The target was the single-stranded DNA-binding protein of Elizabethkingia.

Target sequence: MNSIVSITLSGNLTKDATFKAYEDKGVINFSFAVNEPGKRQDDGTYTQKTTYCNAALWISSNEGSPLLDSLKKGKSITIFTDRMPEIDVKVEGDKTFVNRNYTVKDIAL

Starting minibinder sequence: SQEAFQRAIAVIQAPGMSLFRMRRDGKISEEDAKALQRGLYRLAMAAADAEDPEYAKIQRQNIKKFFNNVGMSDEDLEEQ

In silico complex, binder last:
Amino acid sequence: MNSIVSITLSGNLTKDATFKAYEDKGVINFSFAVNEPGKRQDDGTYTQKTTYCNAALWISSNEGSPLLDSLKKGKSITIFTDRMPEIDVKVEGDKTFVNRNYTVKDIAL
Amino acid sequence: SQEAFQRAIAVIQAPGMSLFRMRRDGKISEEDAKALQRGLYRLAMAAADAEDPEYAKIQRQNIKKFFNNVGMSDEDLEEQ
């Protein structure tokens, strides 16, 4: 019996998307920032909590996609996925980097 | 509360994406999809407006961006 996973995330691209071709398919890779209200401050304003996410959108073409023209730094997007992200943790010196890698099932922009 | 807002927005996003897919795939008319999207938008905005004004201001912008992404222009969202 399979569990149910339904994840919808909205955010803004942190840089232009890239495309990688394989023999009979391709992948559009992009990274985006999810901004949420953080803690409420004494003056009634909110801090900002930013989470960085990576996305892979597989397509059946190895020649690119019109989406690449739209997926530029700053673009507002929404993704849907039906699976948990893969989490990579890298420690370099005293810094820890967490990558959240989503396989995108659908995108709206 | 903010938790109540997050619960409300969670139940709006999935139908919002589903209506977008159905409209794109030609399974419902553009007009019907937009009418249903308007209803979800108004519900999300009501949930945001139930919060304190500064939180509501932030989340109204997020809600608008989501519905813009799923094919609702600003004019579409303001139509009755």

All structures described here, and all gains, losses and neutral effects, were computed rather than measured.

## Round 1: Gln59Leu

The binder was changed by Gln59Leu, in its third helix, and predicted binding was impaired. Gln59 had rested against the target's Pro37. Leucine might seem a natural partner for a proline ring, but the variant could not be placed reliably on the target, so the cause remained unclear. The starting design stayed the running best.

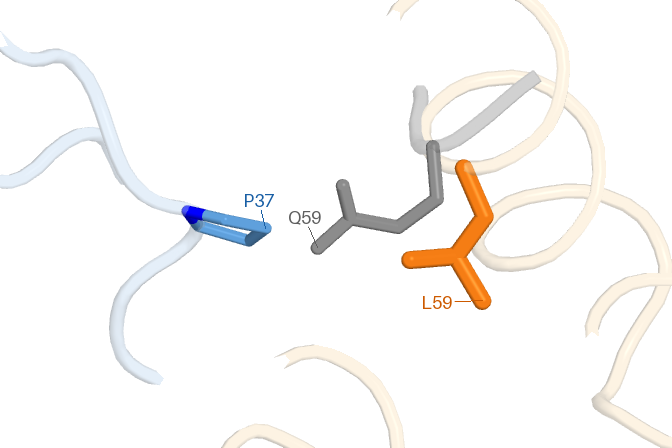
Gln59Leu beside target Pro37, with the old side chain in gray, the new one in orange and the target residue in blue. Dashes in these pictures mark polar contacts in a single prediction; the text follows the consensus of the predictions, so the two can differ.

## Round 2: Ile58Arg

The Ile58Arg variant was expected to bind far more weakly than the running best. Ile58, in the third helix, had lain against target Pro37 and Tyr46. The variant had no dependable bound arrangement and was dropped. A long, charged side chain probably suited these rings poorly.

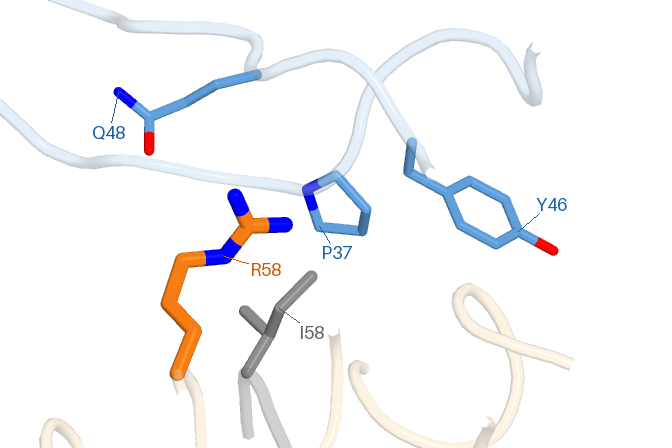
Ile58Arg with target Pro37, Tyr46 and Gln48.

## Round 3: Met17Phe

Modeling suggested that, upon Met17Phe, the binder gained affinity. From the first helix, methionine had reached target Asp106 and Ala108. Phenylalanine kept these partners and added Thr78, Phe80 and Ile107, although binder Asn69 lost touch with Ala108. The broad ring apparently covered the target's strands more fully, and the replacement was carried forward.

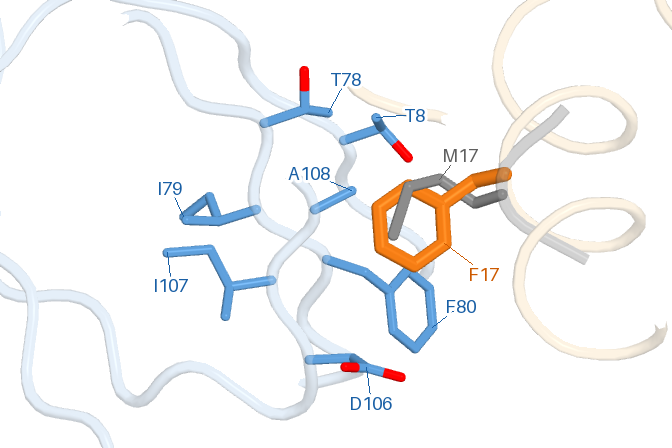
Met17Phe among target Thr78, Phe80, Asp106, Ile107 and Ala108.

## Round 4: Arg21Val, Asp52Asn and Glu54Pro

Arg21Val, Asp52Asn and Glu54Pro were made together, and a large predicted impairment followed. In the binder, first-helix Arg21 had formed a salt bridge with target Asp106, loop residue Asp52 had hydrogen-bonded to target Tyr46, and third-helix Glu54 had leaned on the same tyrosine. No trustworthy complex emerged, and the set was discarded. Lost charge pairing or a backbone constrained by proline could have contributed, but the effects were not separable.

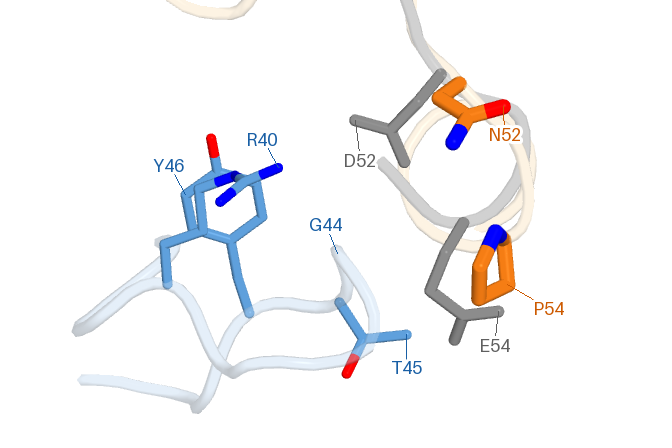
Glu54Pro and Asp52Asn near target Arg40, Gly44, Thr45 and Tyr46.

## Round 5: Glu54Gly and Lys65Gln

With Glu54Gly and Lys65Gln, both in the third helix, binding was expected to be stronger than that of the running best. Lys65 had only grazed target Ser76, whereas glutamine lay against Ser10 and hydrogen-bonded to Asn12, Ser76 and the backbone of Gly11. Glycine gave up most of the contact between position 54 and target Tyr46. Elsewhere, binder Phe66 and Asn69 settled against target Thr8 and Thr78, respectively.

An amide both donates and accepts hydrogen bonds, which plausibly suited this polar patch, though neither replacement was tested alone. Both were kept.

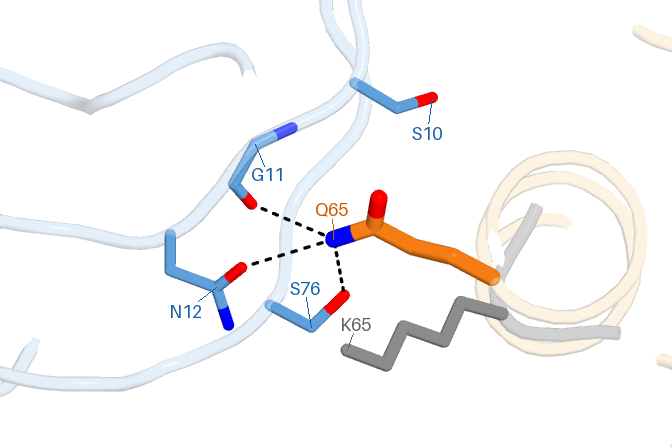
Lys65Gln with target Ser10, Gly11, Asn12 and Ser76.

## Round 6: Ser18Ala

Upon Ser18Ala, the modeled binder lost affinity. Neither residue at this first-helix position made lasting contact with the target, yet binder Gln65 no longer lay against target Ser10, nor binder Phe66 against target Thr8. The effect was presumably indirect, and serine was retained.

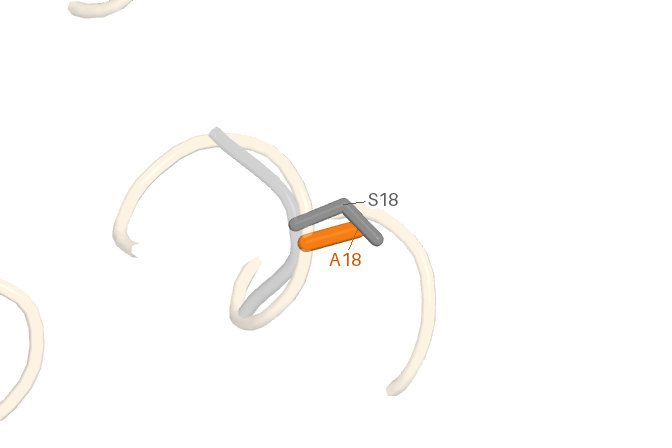
Ser18Ala, with no target residue near enough to be drawn.

## Round 7: Arg24Gln, Tyr55Gln and Phe66Val

The binder received Arg24Gln, Tyr55Gln and Phe66Val, and predicted binding fell steeply. Arg24, in the first helix, had paired with the charge of target Asp106. In the third helix, Tyr55 had covered target Pro37 and Tyr46, and Phe66 had covered target Thr8 and Thr78. The variant lacked a credible placement and was set aside. Removing a salt bridge along with aromatic surface probably cost too much, though no single replacement could be blamed.

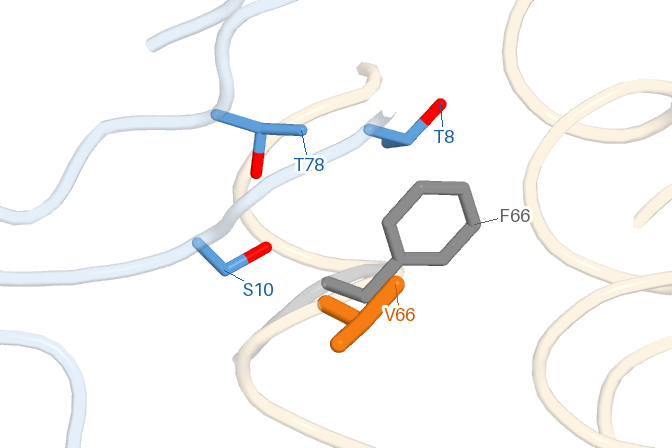
Phe66Val, overlaid on the earlier design's pose, near target Thr8, Ser10 and Thr78.

## Round 8: Gln37Leu, Ile58Phe and Gln61Lys

The variant bearing Gln37Leu, Ile58Phe and Gln61Lys was expected to bind more strongly than the running best. Where Ile58 had met target Pro37 and Tyr46, phenylalanine spread across Asn35, Glu36, Pro37 and Gln48. Binder positions 37, in the second helix, and 61, in the third, had no persistent target contact before or after. The larger ring was thus the likeliest contributor, although this round did not isolate it. All three were carried forward.

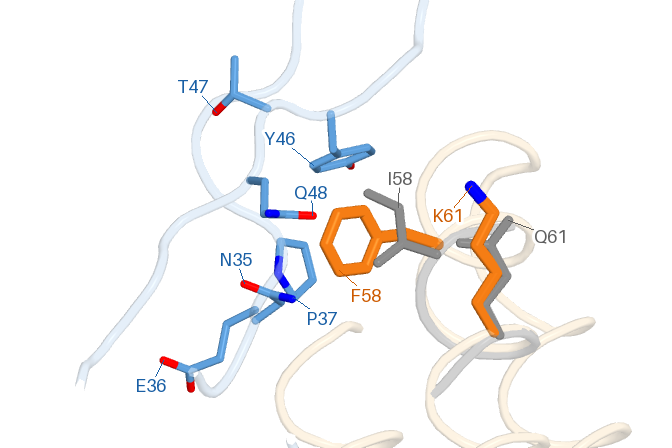
Ile58Phe and Gln61Lys near target Asn35, Glu36, Pro37, Tyr46 and Gln48.

## Round 9: Val70Ile

Modeling suggested that the binder retained about the same affinity upon Val70Ile. Either side chain at this third-helix position merely brushed target Ala108, so the added methyl group seemingly found little to fill. Binder Asn69 lost some contact with target Leu109 at no evident cost. Valine stayed.

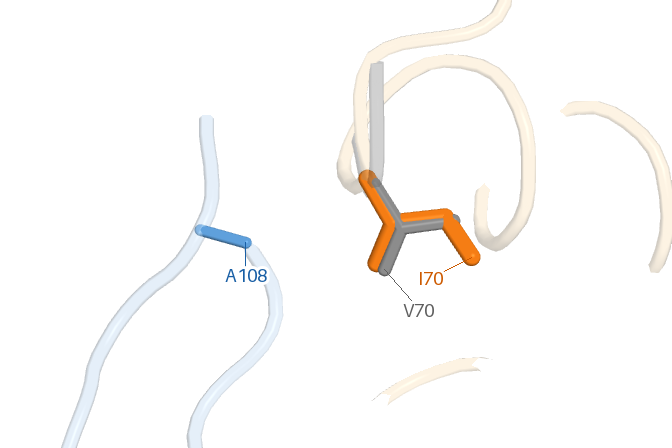
Val70Ile beside target Ala108.

## Round 10: Phe20Asp, Arg21Phe and Phe66Tyr

The binder was altered by Phe20Asp, Arg21Phe and Phe66Tyr, with severe impairment of predicted binding. Phe20, in the first helix, had rested on target Ile107 and Ala108, while aspartate scarcely reached Ala108. Phe21 gave up the salt bridge to target Asp106 and found no stable partner. Tyr66 kept target Thr78 but lost Thr8.

Adding a negative charge and removing a positive one near Asp106 was plausibly unfavorable, as was the loss of nonpolar contact. None of the replacements was kept.

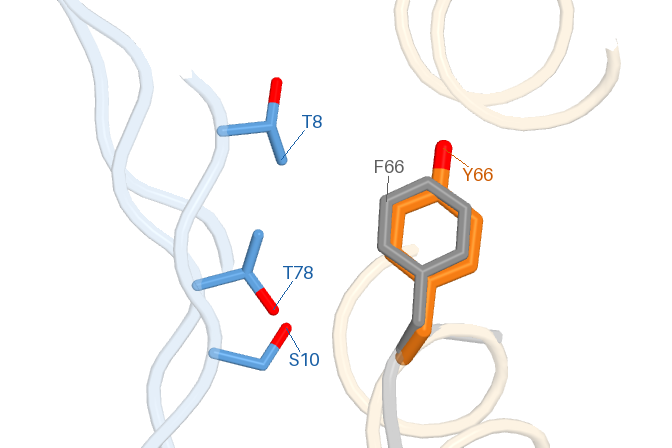
Phe66Tyr with target Thr8, Ser10 and Thr78.

## Round 11: Pro15Ala

For the Pro15Ala variant, expected binding was stronger than that of the running best. Neither residue engaged the target consistently, so contacts did not explain the gain. Proline lacks the amide hydrogen used in helical hydrogen bonding, and alanine may have steadied the first helix, which carried Phe17 and Phe20. The replacement was adopted.

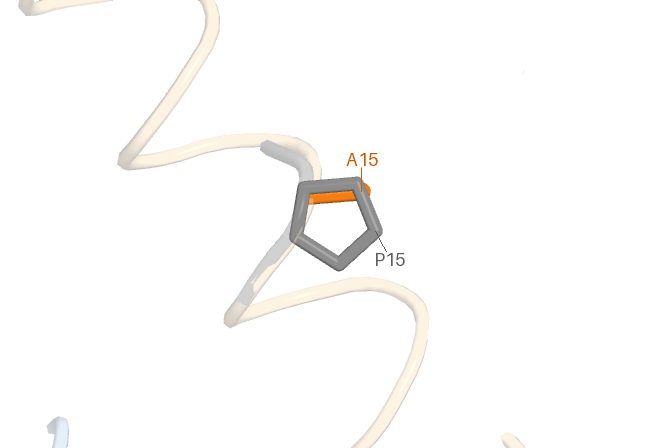
Pro15Ala, with no target residue close enough to appear.

## Round 12: Phe58Ile

Upon Phe58Ile, the binder was computed to lose affinity. Isoleucine returned to target Pro37 and Tyr46, abandoning Asn35, Glu36 and Gln48, and binder Asn62 lost its hydrogen bond to the backbone of target Asn35. This reversal isolated position 58 and supported a role for the ring's wider reach in round 8. Phenylalanine remained.

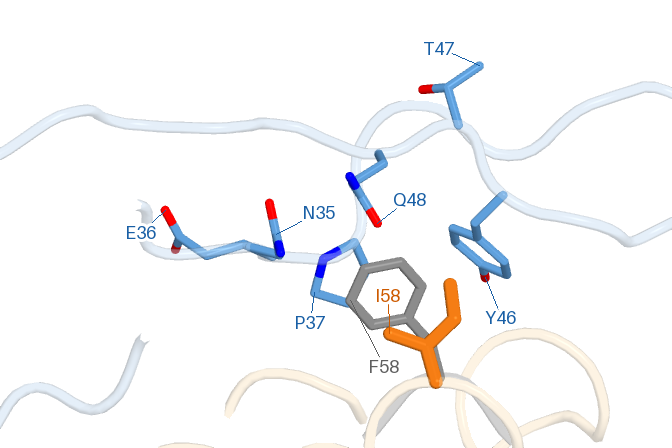
Phe58Ile among target Asn35, Glu36, Pro37, Tyr46 and Gln48.

## Round 13: Gln2Pro, Phe58Ile and Lys61Gln

Gln2Pro, Phe58Ile and Lys61Gln were introduced together, and predicted binding declined. Proline removed the hydrogen bond from Gln2, at the start of the first helix, to target Tyr46. Ile58 again reached only target Pro37 and Tyr46, and position 61 remained unengaged. Losing the ring could have sufficed, given round 12, so little could be inferred about the other replacements. The running best was unchanged.

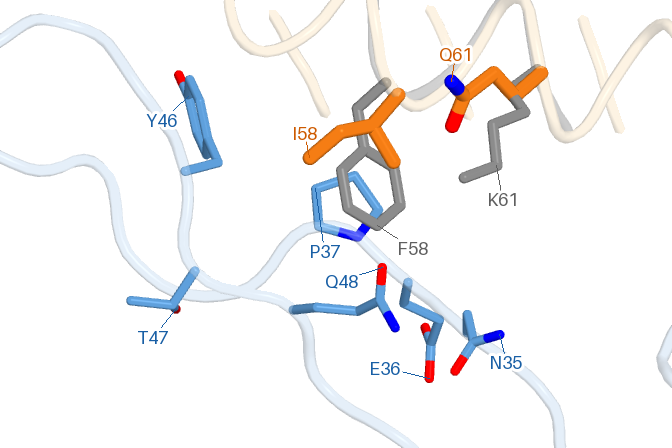
Phe58Ile and Lys61Gln near target Asn35, Glu36, Pro37, Tyr46 and Gln48.

## Round 14: Gln2Ser

The Gln2Ser variant was expected to bind on par with the running best. The hydrogen bond to target Tyr46 disappeared, while binder Arg21 gained contact with target Phe80. Either that bond contributed little, as is common where water competes, or the new contact offset its loss. Glutamine was retained.

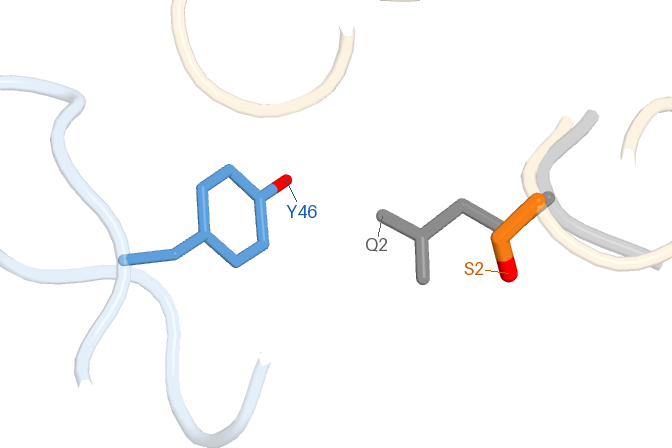
Gln2Ser with target Tyr46.

## Round 15: Phe17Thr

Modeling indicated that the binder lost affinity upon Phe17Thr. The ring had spanned target Thr78, Phe80 and Asp106 through Ala108, but threonine reached only Phe80. Binder Asn69 gained contact with target Ala108 and sat less closely against Ser76. A small polar side chain apparently left too much of this surface uncovered, consistent with round 3, and Phe17 stayed.

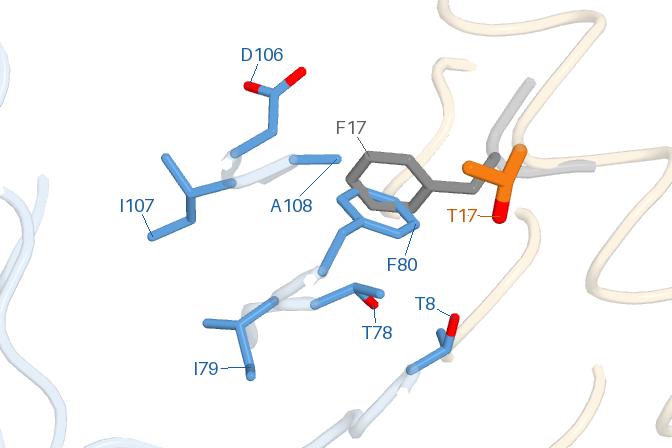
Phe17Thr among target Thr78, Phe80, Asp106, Ile107 and Ala108.

## Round 16: Arg21Lys

The binder was changed by Arg21Lys, with no net effect on predicted binding. Arginine's salt bridge to target Asp106 gave way to a glancing contact. Lysine preserved the positive charge, which may have been enough with binder Arg24 also available to that aspartate. The replacement was not carried forward.

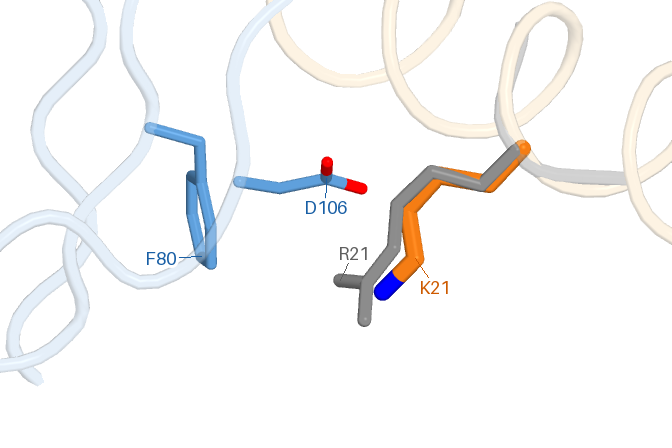
Arg21Lys near target Phe80 and Asp106.

## Round 17: Gln2Asp, Arg21Tyr and Asp52Glu

With Gln2Asp, Arg21Tyr and Asp52Glu, binding was expected to be far weaker than that of the running best. Position 2 lost its hydrogen bond to target Tyr46. Tyr21 touched and hydrogen-bonded to target Asp106 in place of the salt bridge, while Glu52 preserved the loop's links to target Arg40 and Tyr46. Binder Phe17 exchanged target Asp106 and Ile107 for Thr8 and Ile79.

The lost positive charge and altered ring contacts may have mattered, but did not clearly account for so large a decline. The set was rejected.

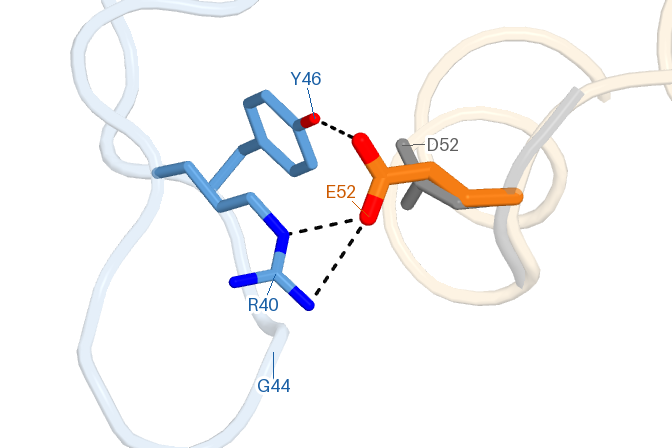
Asp52Glu with target Arg40, Gly44 and Tyr46.

## Round 18: Phe17Tyr

Upon Phe17Tyr, the modeled binder roughly retained its affinity. Tyrosine stayed against target Phe80 and Asp106 and hydrogen-bonded to the latter, but relinquished Thr78, Ile107 and Ala108. Binder Arg21 lost its salt bridge, while binder Phe66 and Asn69 picked up target Phe80 and Ala108, respectively. Gains and losses seemed to balance, and phenylalanine was kept.

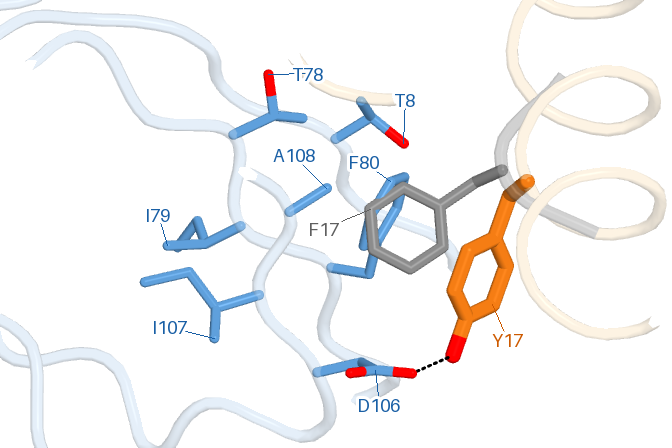
Phe17Tyr among target Thr78, Phe80, Asp106, Ile107 and Ala108.

## The design and its interface

The overall best design emerged in round 11 and carried Pro15Ala, Met17Phe, Gln37Leu, Glu54Gly, Ile58Phe, Gln61Lys and Lys65Gln. It was predicted to bind far better than the starting design, with a confidently modeled interface.

Final sequence: SQEAFQRAIAVIQAAGFSLFRMRRDGKISEEDAKALLRGLYRLAMAAADAEDPGYAKFQRKNIKQFFNNVGMSDEDLEEQ

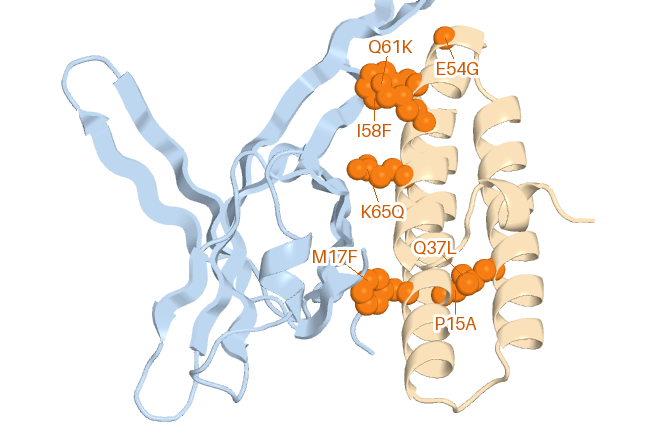
The whole final complex, with the target in pale blue, the binder in pale orange and side chains that differ from the start as orange spheres.

The predictions favored aromatic rings laid across the target's strands. At binder position 17, by target Phe80 and Asp106 through Ala108, phenylalanine surpassed methionine and threonine, and tyrosine did about as well as phenylalanine. At binder position 58, around target Pro37, phenylalanine surpassed isoleucine, while arginine fared very poorly. Within the first helix, alanine was preferred to proline at 15, but serine to alanine at 18.

The favored design met polar surfaces with amides: binder Gln65 at target Gly11, Asn12 and Ser76, binder Asn62 at the backbone of target Asn35, and binder Asn69 along target Ser76 through Thr78 and Leu109. It paired binder Arg21 and Arg24 with target Asp106, and binder Asp52 with target Arg40, and it kept the rings of binder Phe20, Tyr55 and Phe66. Support for these features came from modeled contacts and combined replacements, so their individual worth remained uncertain.

The predictions tolerated binder Ser2, Lys21 and Ile70 without rewarding them. They argued against leucine in place of Gln59, and strongly against combinations that removed a positive charge facing target Asp106 while also altering the binder's interface rings or Asp52.